Interviewer: The target is a bacterial dTDP-4-dehydrorhamnose 3,5-epimerase: MFLITCKKYNDKRGYFIESYNREEFASIDVNNIFVQDNLSFSLKAGTIRGLHFQKGSFEQSKLLKVISGSILDIFVDIRQDSPNFGKHFSYNLNSESGSLLIPRGFAHGFCSLEDNTLISYKVDNFYNKESESGIIWSDPDLNIKWPEFGNYEISEKDKELLSLKELIK

The starting nanobody, numbered sequentially like the target, is: DVQLVESGGGVVQPGGSLRLSCVASGYSISGFSFGWYRQAPGKEREKVAHINKREVTLYADSAKGRFTISRDESKNTVYLQMNSLRPEDTAAYYCRAKDEGTKVIYWGQGTLVTVSS

Designer: All structures here, and all verdicts on whether binding rises, falls or holds, are computed rather than measured.

Interviewer: If I introduce N52E/L58I, does predicted binding go down?

Designer: Yes, it drops sharply. In the starting binder's CDR2, Asn52 hydrogen-bonds to the target's Glu24 and Ser27, while Leu58 rests against its Phe2, Ile4 and Ile28. The variant has no reliable pose, so its contacts are unknown. Placing glutamate beside Glu24 is a plausible problem.

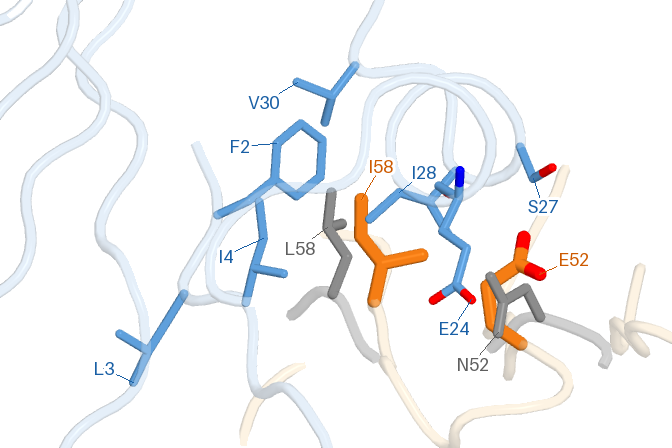
N52E/L58I near target Phe2, Ile4, Glu24, Ser27 and Ile28, with old side chains gray, new ones orange and target residues blue. Here and below, any dashes link polar atoms that lie close in one sampled model; the text follows the consensus of the predictions, so the two can differ.

Interviewer: Say we engineer L58V/Y59V into CDR2. Predicted gain, loss, or no real change?

Designer: A large loss. Val58 reaches the same hydrophobic target residues as leucine, and Val59 keeps the backbone hydrogen bond to the target's Leu3. The contacts don't explain the drop, though smaller side chains may fill the space less well.

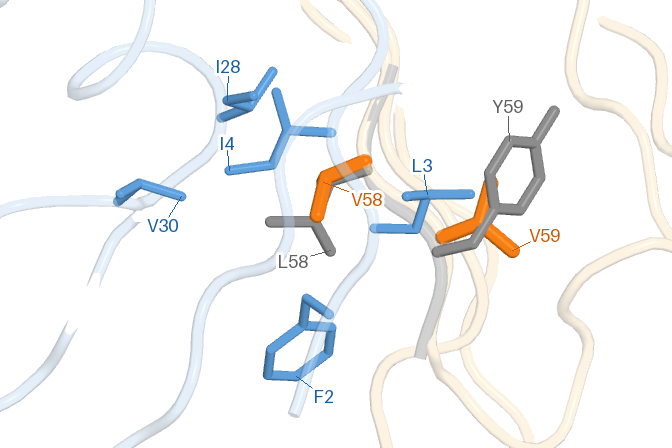
L58V/Y59V beside target Phe2, Leu3, Ile4 and Ile28.

Interviewer: Does S33A/E55L favour predicted binding or disfavour it?

Designer: Favours it. In CDR1, Ser33 hydrogen-bonds to the backbone of the target's Ser27, whereas alanine simply nestles against that residue. In CDR2, Glu55 grazes the target's Thr5, and leucine grazes Thr5 and Lys7. Shedding an acid near an acidic surface may help, but neither replacement is isolated. This becomes the current lead.

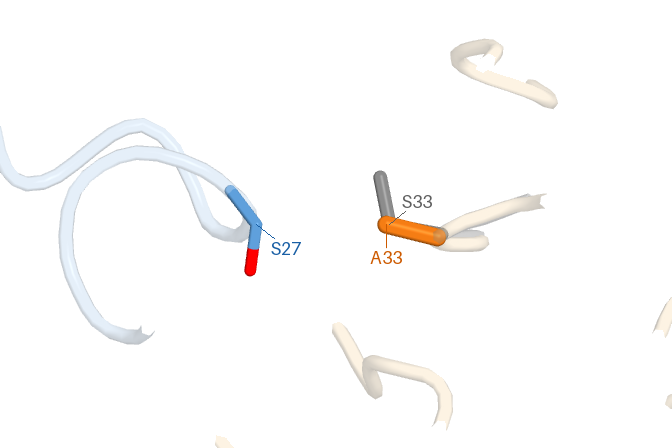
S33A beside target Ser27.

Interviewer: Statement: I51N/T57H would impair predicted recognition of the target. True?

Designer: True, and badly. Both lie in CDR2. Position 51 only brushes the target's Ile28, before and after. Thr57 pairs its backbone with the target's Thr5, but His57 loses that bond and lies against Phe2, Ile4 and Ile28 instead. That suggests the binder has slipped out of register with the target's strand.

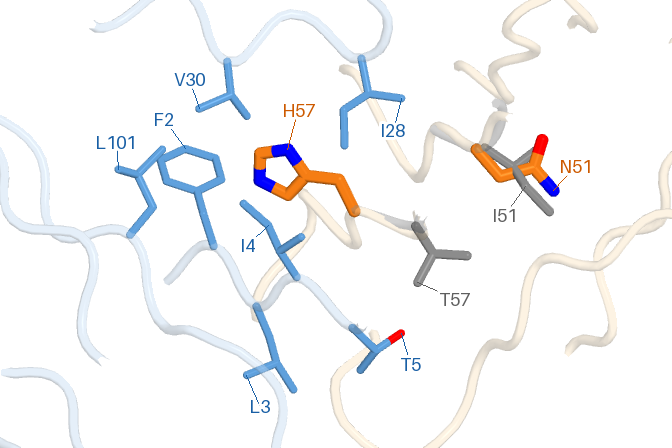
I51N/T57H with target Phe2, Ile4, Thr5 and Ile28.

Interviewer: If I introduce R54Y/K98L, is binding expected to fall?

Designer: No, it holds about steady. Tyr54 in CDR2 still leans on the target's Glu24 but gives up arginine's salt bridges to Glu18 and Glu24. Leu98 in CDR3 trades lysine's bridge to the target's Asp29 for contact with Ser27. The binder's framework residues Tyr37 and Lys47 gain hydrogen bonds to Asp29, perhaps compensating. The current lead stays.

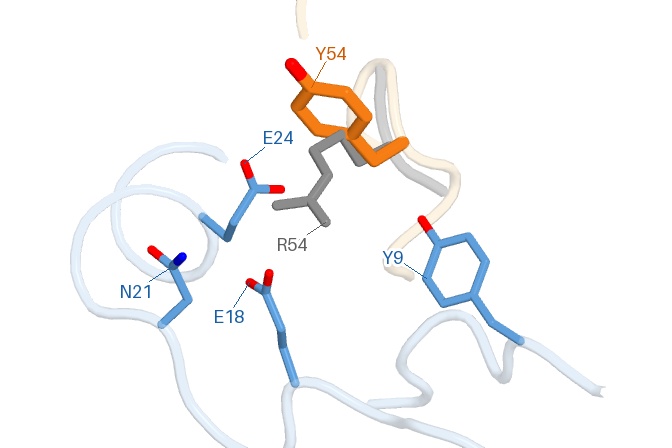
R54Y with target Glu18 and Glu24.

Interviewer: Say we put I51L/R54K into CDR2. What is the forecast: gain, loss, or no real change?

Designer: No real change, so neither is kept. Leu51 is as peripheral to the target's Ile28 as isoleucine. Lys54 retains the salt bridge to the target's Glu24 but not to Glu18, which therefore looks dispensable. Around the target's Asp29, the binder's Tyr37 and Lys47 gain bonds while Lys98 loses its bridge.

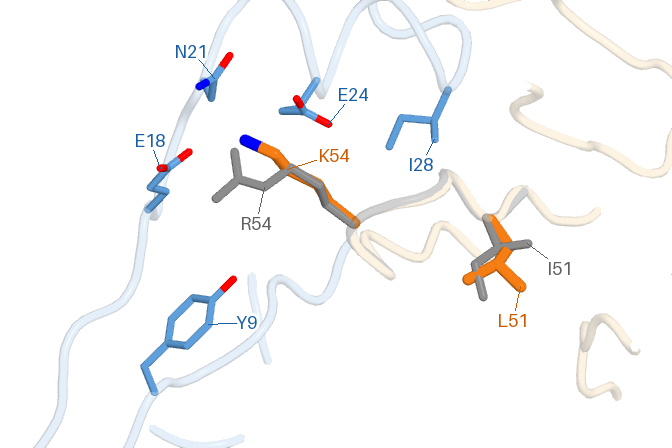
I51L/R54K with target Glu18, Glu24 and Ile28.

Interviewer: Do the predictions favour L55D/L58G or disfavour it?

Designer: They strongly disfavour it. Asp55, like leucine, only skims the target's Thr5 and Lys7. Gly58 has no side chain to cover the target's Phe2, Ile4 and Ile28, and the binder's Asn52 and Lys64 lose packing too. An uncovered hydrophobic patch is the likely cost, although the added acid may contribute.

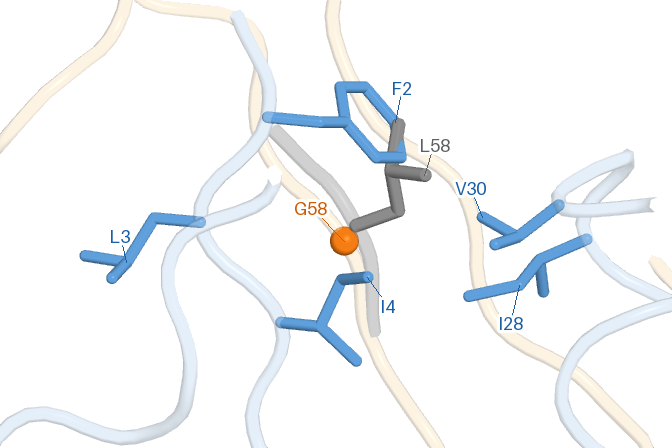
L58G over target Phe2, Ile4 and Ile28.

Interviewer: Statement: H50N/R54K would impair recognition in the model. True?

Designer: Not true; it would improve. In CDR2, His50 lies against the target's Ile28 and Asp29, while the smaller asparagine meets only Ile28. The binder's Tyr37 now hydrogen-bonds to Asp29, and Lys47 forms a salt bridge with it, possibly using the freed space. Lys54 again bridges to the target's Glu24 but not Glu18. Both replacements enter the current lead.

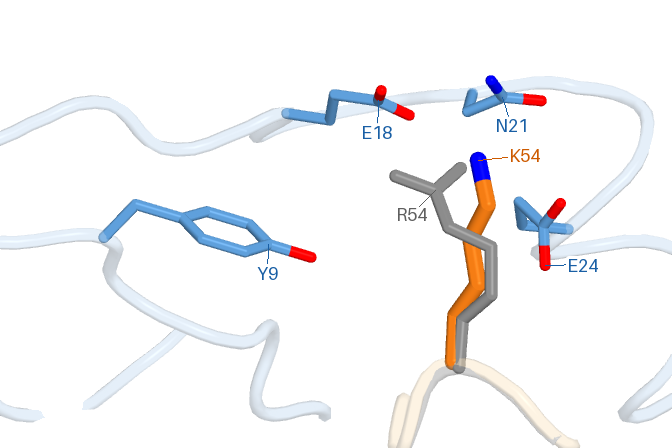
R54K near target Glu18 and Glu24.

Interviewer: If I introduce I51K/L58F, does computed binding go down?

Designer: Yes, steeply. Lys51 stays at the fringe of the target's Ile28. Phe58 keeps the target's Phe2 and Ile4 but touches Val30 in place of Ile28, and the binder's Lys47 loses its bridge to Asp29. The ring may fit poorly, or a charge at 51 may unsettle the binder's fold.

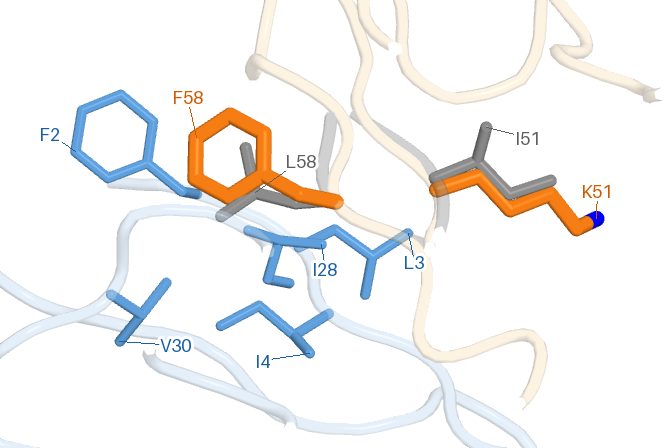
I51K/L58F with target Phe2, Ile4, Ile28 and Val30.

Interviewer: Say we build in V56I/E100L. Expected gain, loss, or no real change?

Designer: No real change. In CDR2, Ile56 adds the target's Glu24 to valine's contacts with Cys6 and Phe25. In CDR3, Leu100 removes a negative charge near Glu24 but loosens contact with the target's Ser27. These effects may cancel, or may all be small. Neither replacement is carried forward.

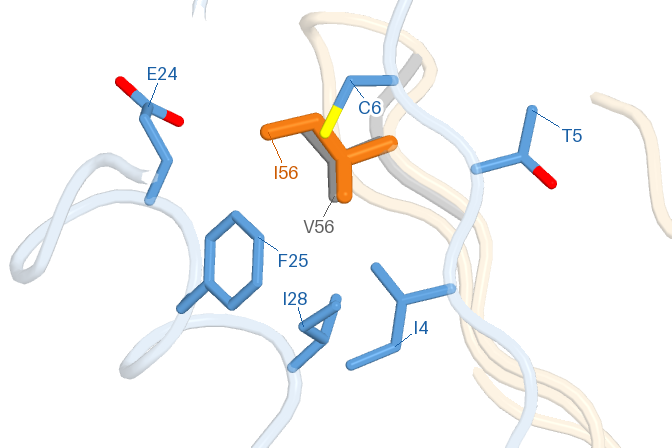
V56I beside target Cys6, Glu24 and Phe25.

Interviewer: Does N52D/Y59E favour modelled binding or disfavour it?

Designer: Disfavours it. Asparagine's amide at 52 can donate hydrogen bonds, but aspartate's carboxylate cannot. The bonds to the target's Glu24 and Ser27 vanish, leaving like charges close together, which probably hurts. Glu59 preserves the backbone bond to the target's Leu3 and adds some packing there.

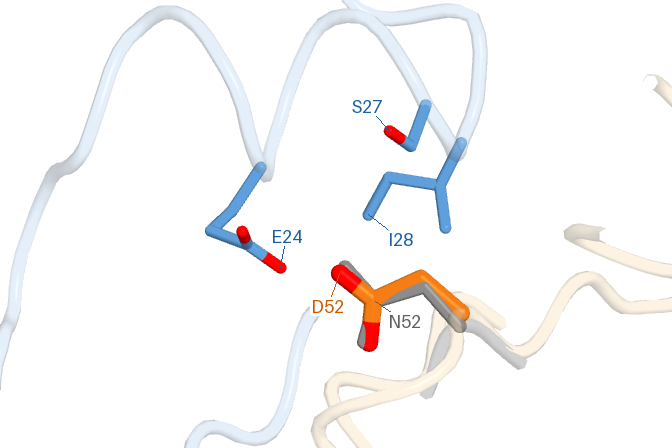
N52D beside target Glu24 and Ser27.

Interviewer: Statement: N52L/K54L would impair predicted recognition. True?

Designer: True, severely. In the current lead, both CDR2 residues engage the target's Glu24, Asn52 by hydrogen bonding and Lys54 by a salt bridge. Leucine can do neither, and the variant finds no dependable pose. Since tyrosine at 54 appears in a neutral variant, I suspect position 52 more.

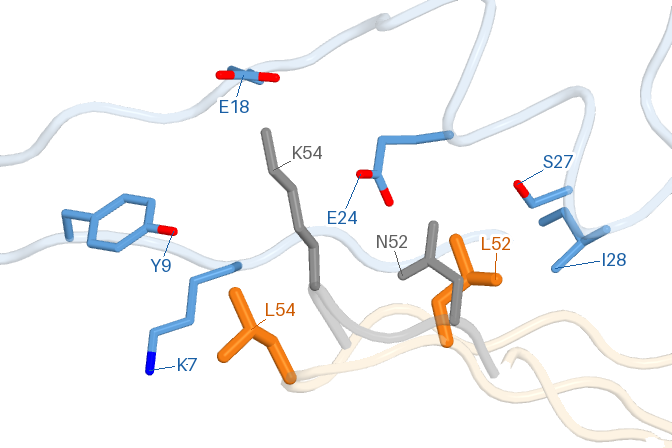
N52L/K54L near target Glu24 and Ser27.

Interviewer: If I introduce L58S/E100D, is binding predicted to go down?

Designer: Yes, it drops. Small, polar Ser58 makes only glancing contact with the target's Leu3, Ile4 and Ile28, leaving Phe2 behind. The shorter Asp100 loses the target's Ser27 and finds no stable partner. The binder's Tyr37 and Lys47 also lose their links to the target's Asp29. Again, the hydrophobic patch seems poorly covered.

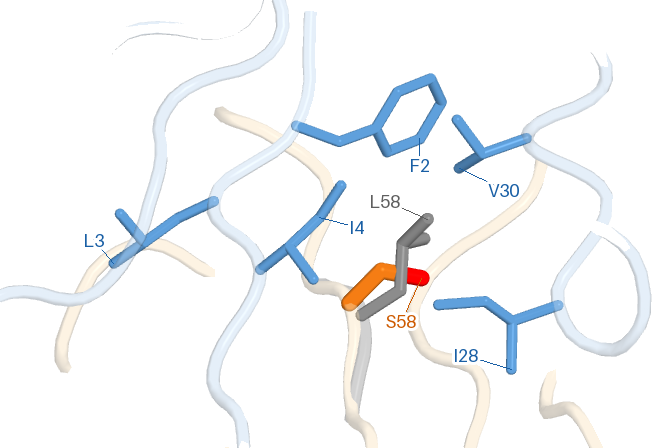
L58S facing target Phe2, Leu3, Ile4 and Ile28.

Interviewer: Say we engineer in V56Y/K98L. Predicted gain, loss, or no real change?

Designer: Gain. Tyr56 extends beyond valine's contacts with the target's Cys6 and Phe25 to reach Glu24 and Ile28. Leu98 gives up lysine's bonds to the target's Ala26 and Asp29 and settles against Ser27, while the binder's Lys47 adds packing with Phe2 and Asp29. The ring's broader coverage is an appealing explanation, though it isn't tested alone. Both join the current lead.

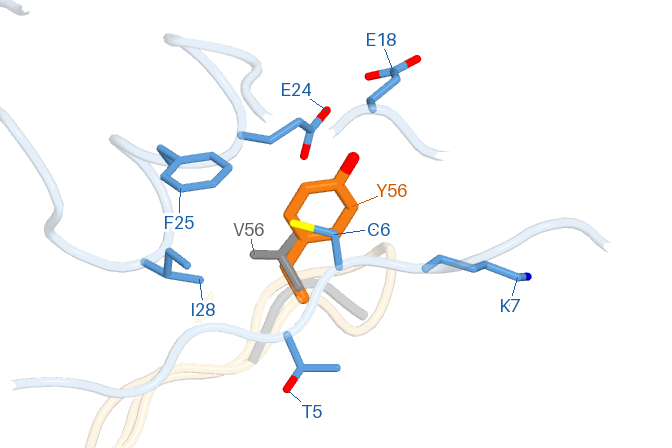
V56Y among target Cys6, Glu24, Phe25 and Ile28.

Interviewer: Does T57G/Y59W favour computed binding or disfavour it?

Designer: Disfavours it. Both CDR2 positions keep their backbone hydrogen bonds, 57 to the target's Thr5 and 59 to Leu3, so the contacts offer no explanation. Glycine might make the strand too flexible, or tryptophan might be too bulky.

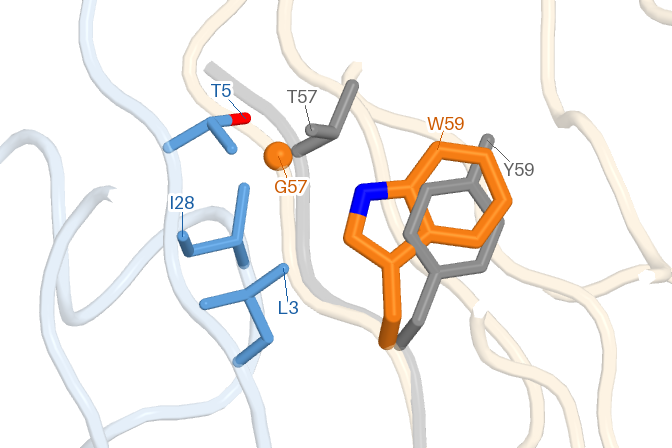
T57G/Y59W opposite target Leu3 and Thr5.

Interviewer: Statement: N52D/R96Y would impair recognition, as modelled. True?

Designer: True, by a wide margin. Asp52 again exchanges hydrogen bonds to the target's Glu24 and Ser27 for a like charge near Glu24. In CDR3, Arg96 forms a salt bridge with the target's Asp29, which tyrosine hardly reaches. Two acidic target residues each lose a partner, which could account for the size of the fall.

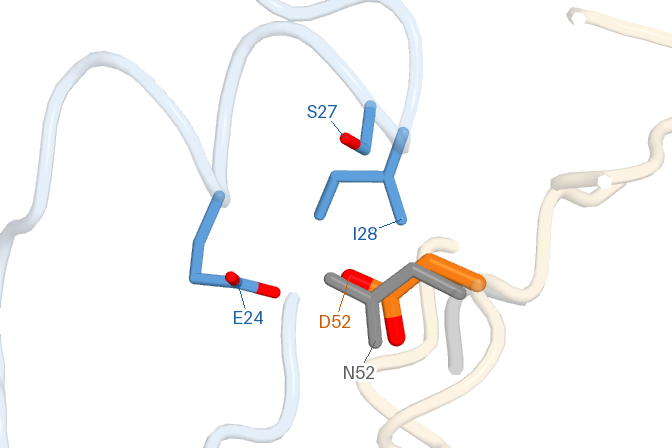
N52D with target Glu24, Ser27 and Ile28.

Interviewer: If I introduce N50S/T57E, does expected binding go down?

Designer: Yes, it drops. In CDR2, Ser50 touches the target's Ile28 as asparagine does, and Glu57 keeps the backbone bond to the target's Thr5. The contacts leave this unexplained, although threonine's branched side chain generally suits a strand better than glutamate's does.

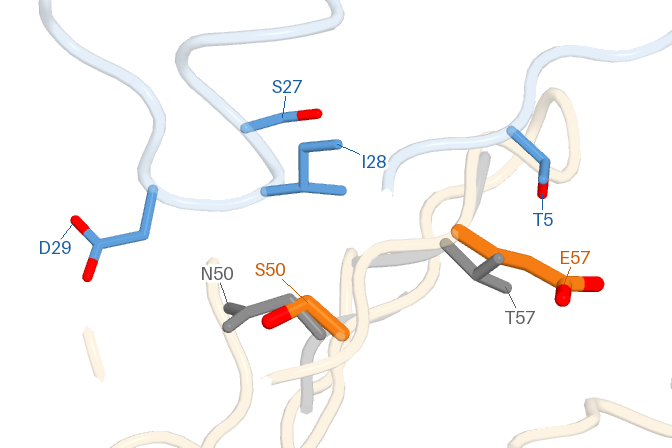
N50S/T57E with target Thr5 and Ile28.

Interviewer: Say we put L98I/K103T into CDR3. Predicted gain, loss, or no real change?

Designer: A large loss. Ile98 leaves the target's Ser27 and only brushes Asp29, while Thr103 gives up lysine's salt bridge to the target's Glu23. The binder's Lys47 also loses its hold on Phe2 and the Asp29 backbone. Both shape and charge may matter here. The current lead stands.

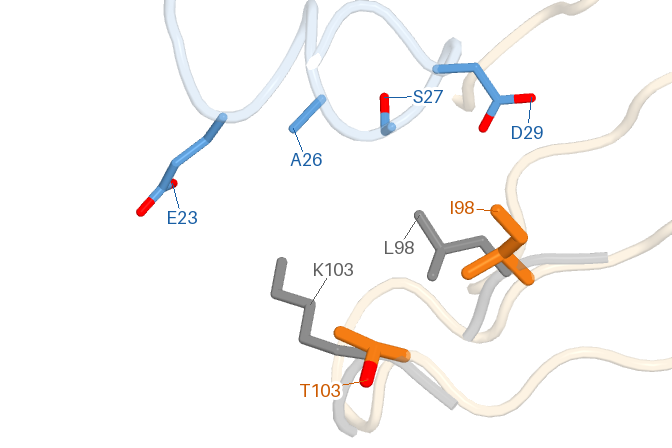
L98I/K103T near target Glu23, Ser27 and Asp29.

Interviewer: Which design comes out best overall?

Designer: The one carrying S33A/H50N/R54K/E55L/V56Y/K98L. It is predicted to bind far better than the start, with a confidently modelled interface: DVQLVESGGGVVQPGGSLRLSCVASGYSISGFAFGWYRQAPGKEREKVANINKKLYTLYADSAKGRFTISRDESKNTVYLQMNSLRPEDTAAYYCRALDEGTKVIYWGQGTLVTVSS

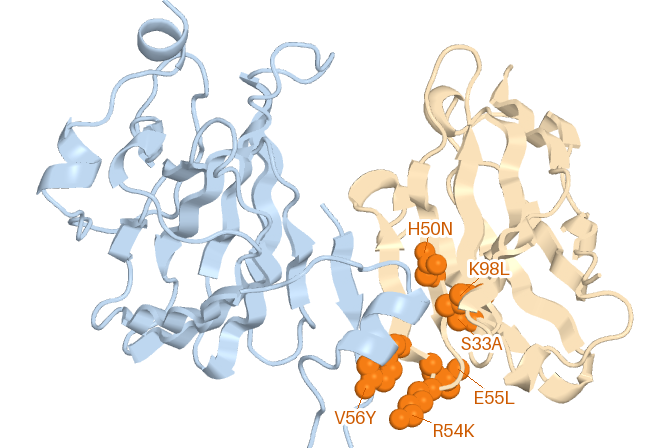
The whole final complex, with the target pale blue, the binder pale orange and side chains that differ from the start as orange spheres.

Interviewer: What does this target want from a binder?

Designer: The predictions favour backbone pairing along its first residues, with binder Thr57, Tyr59 and Asp61 meeting target Thr5, Leu3 and Met1. They also favour well-fitted hydrophobic cover: binder Leu58 over target Phe2, Ile4 and Ile28, and binder Tyr56 across target Cys6, Glu24, Phe25 and Ile28.

The target's acidic helix and adjoining loop call for hydrogen-bond donors and positive charges. Its Glu24 takes the binder's Asn52 and Lys54, its Glu23 takes Lys103, and its Asp29 takes Tyr37, Lys47 and Arg96. The best design also has small side chains at 33 and 50 and leucine at 98, while positions 54 and 100 seem fairly tolerant.

The predictions argue against acids at binder position 52, lysine or asparagine at 51, and stripping the positive charge from 96 or 103. Every variant that replaces Asn52, Thr57, Leu58 or Tyr59 fares worse. Because replacements come in pairs, individual blame is uncertain, but those four are the residues to preserve first.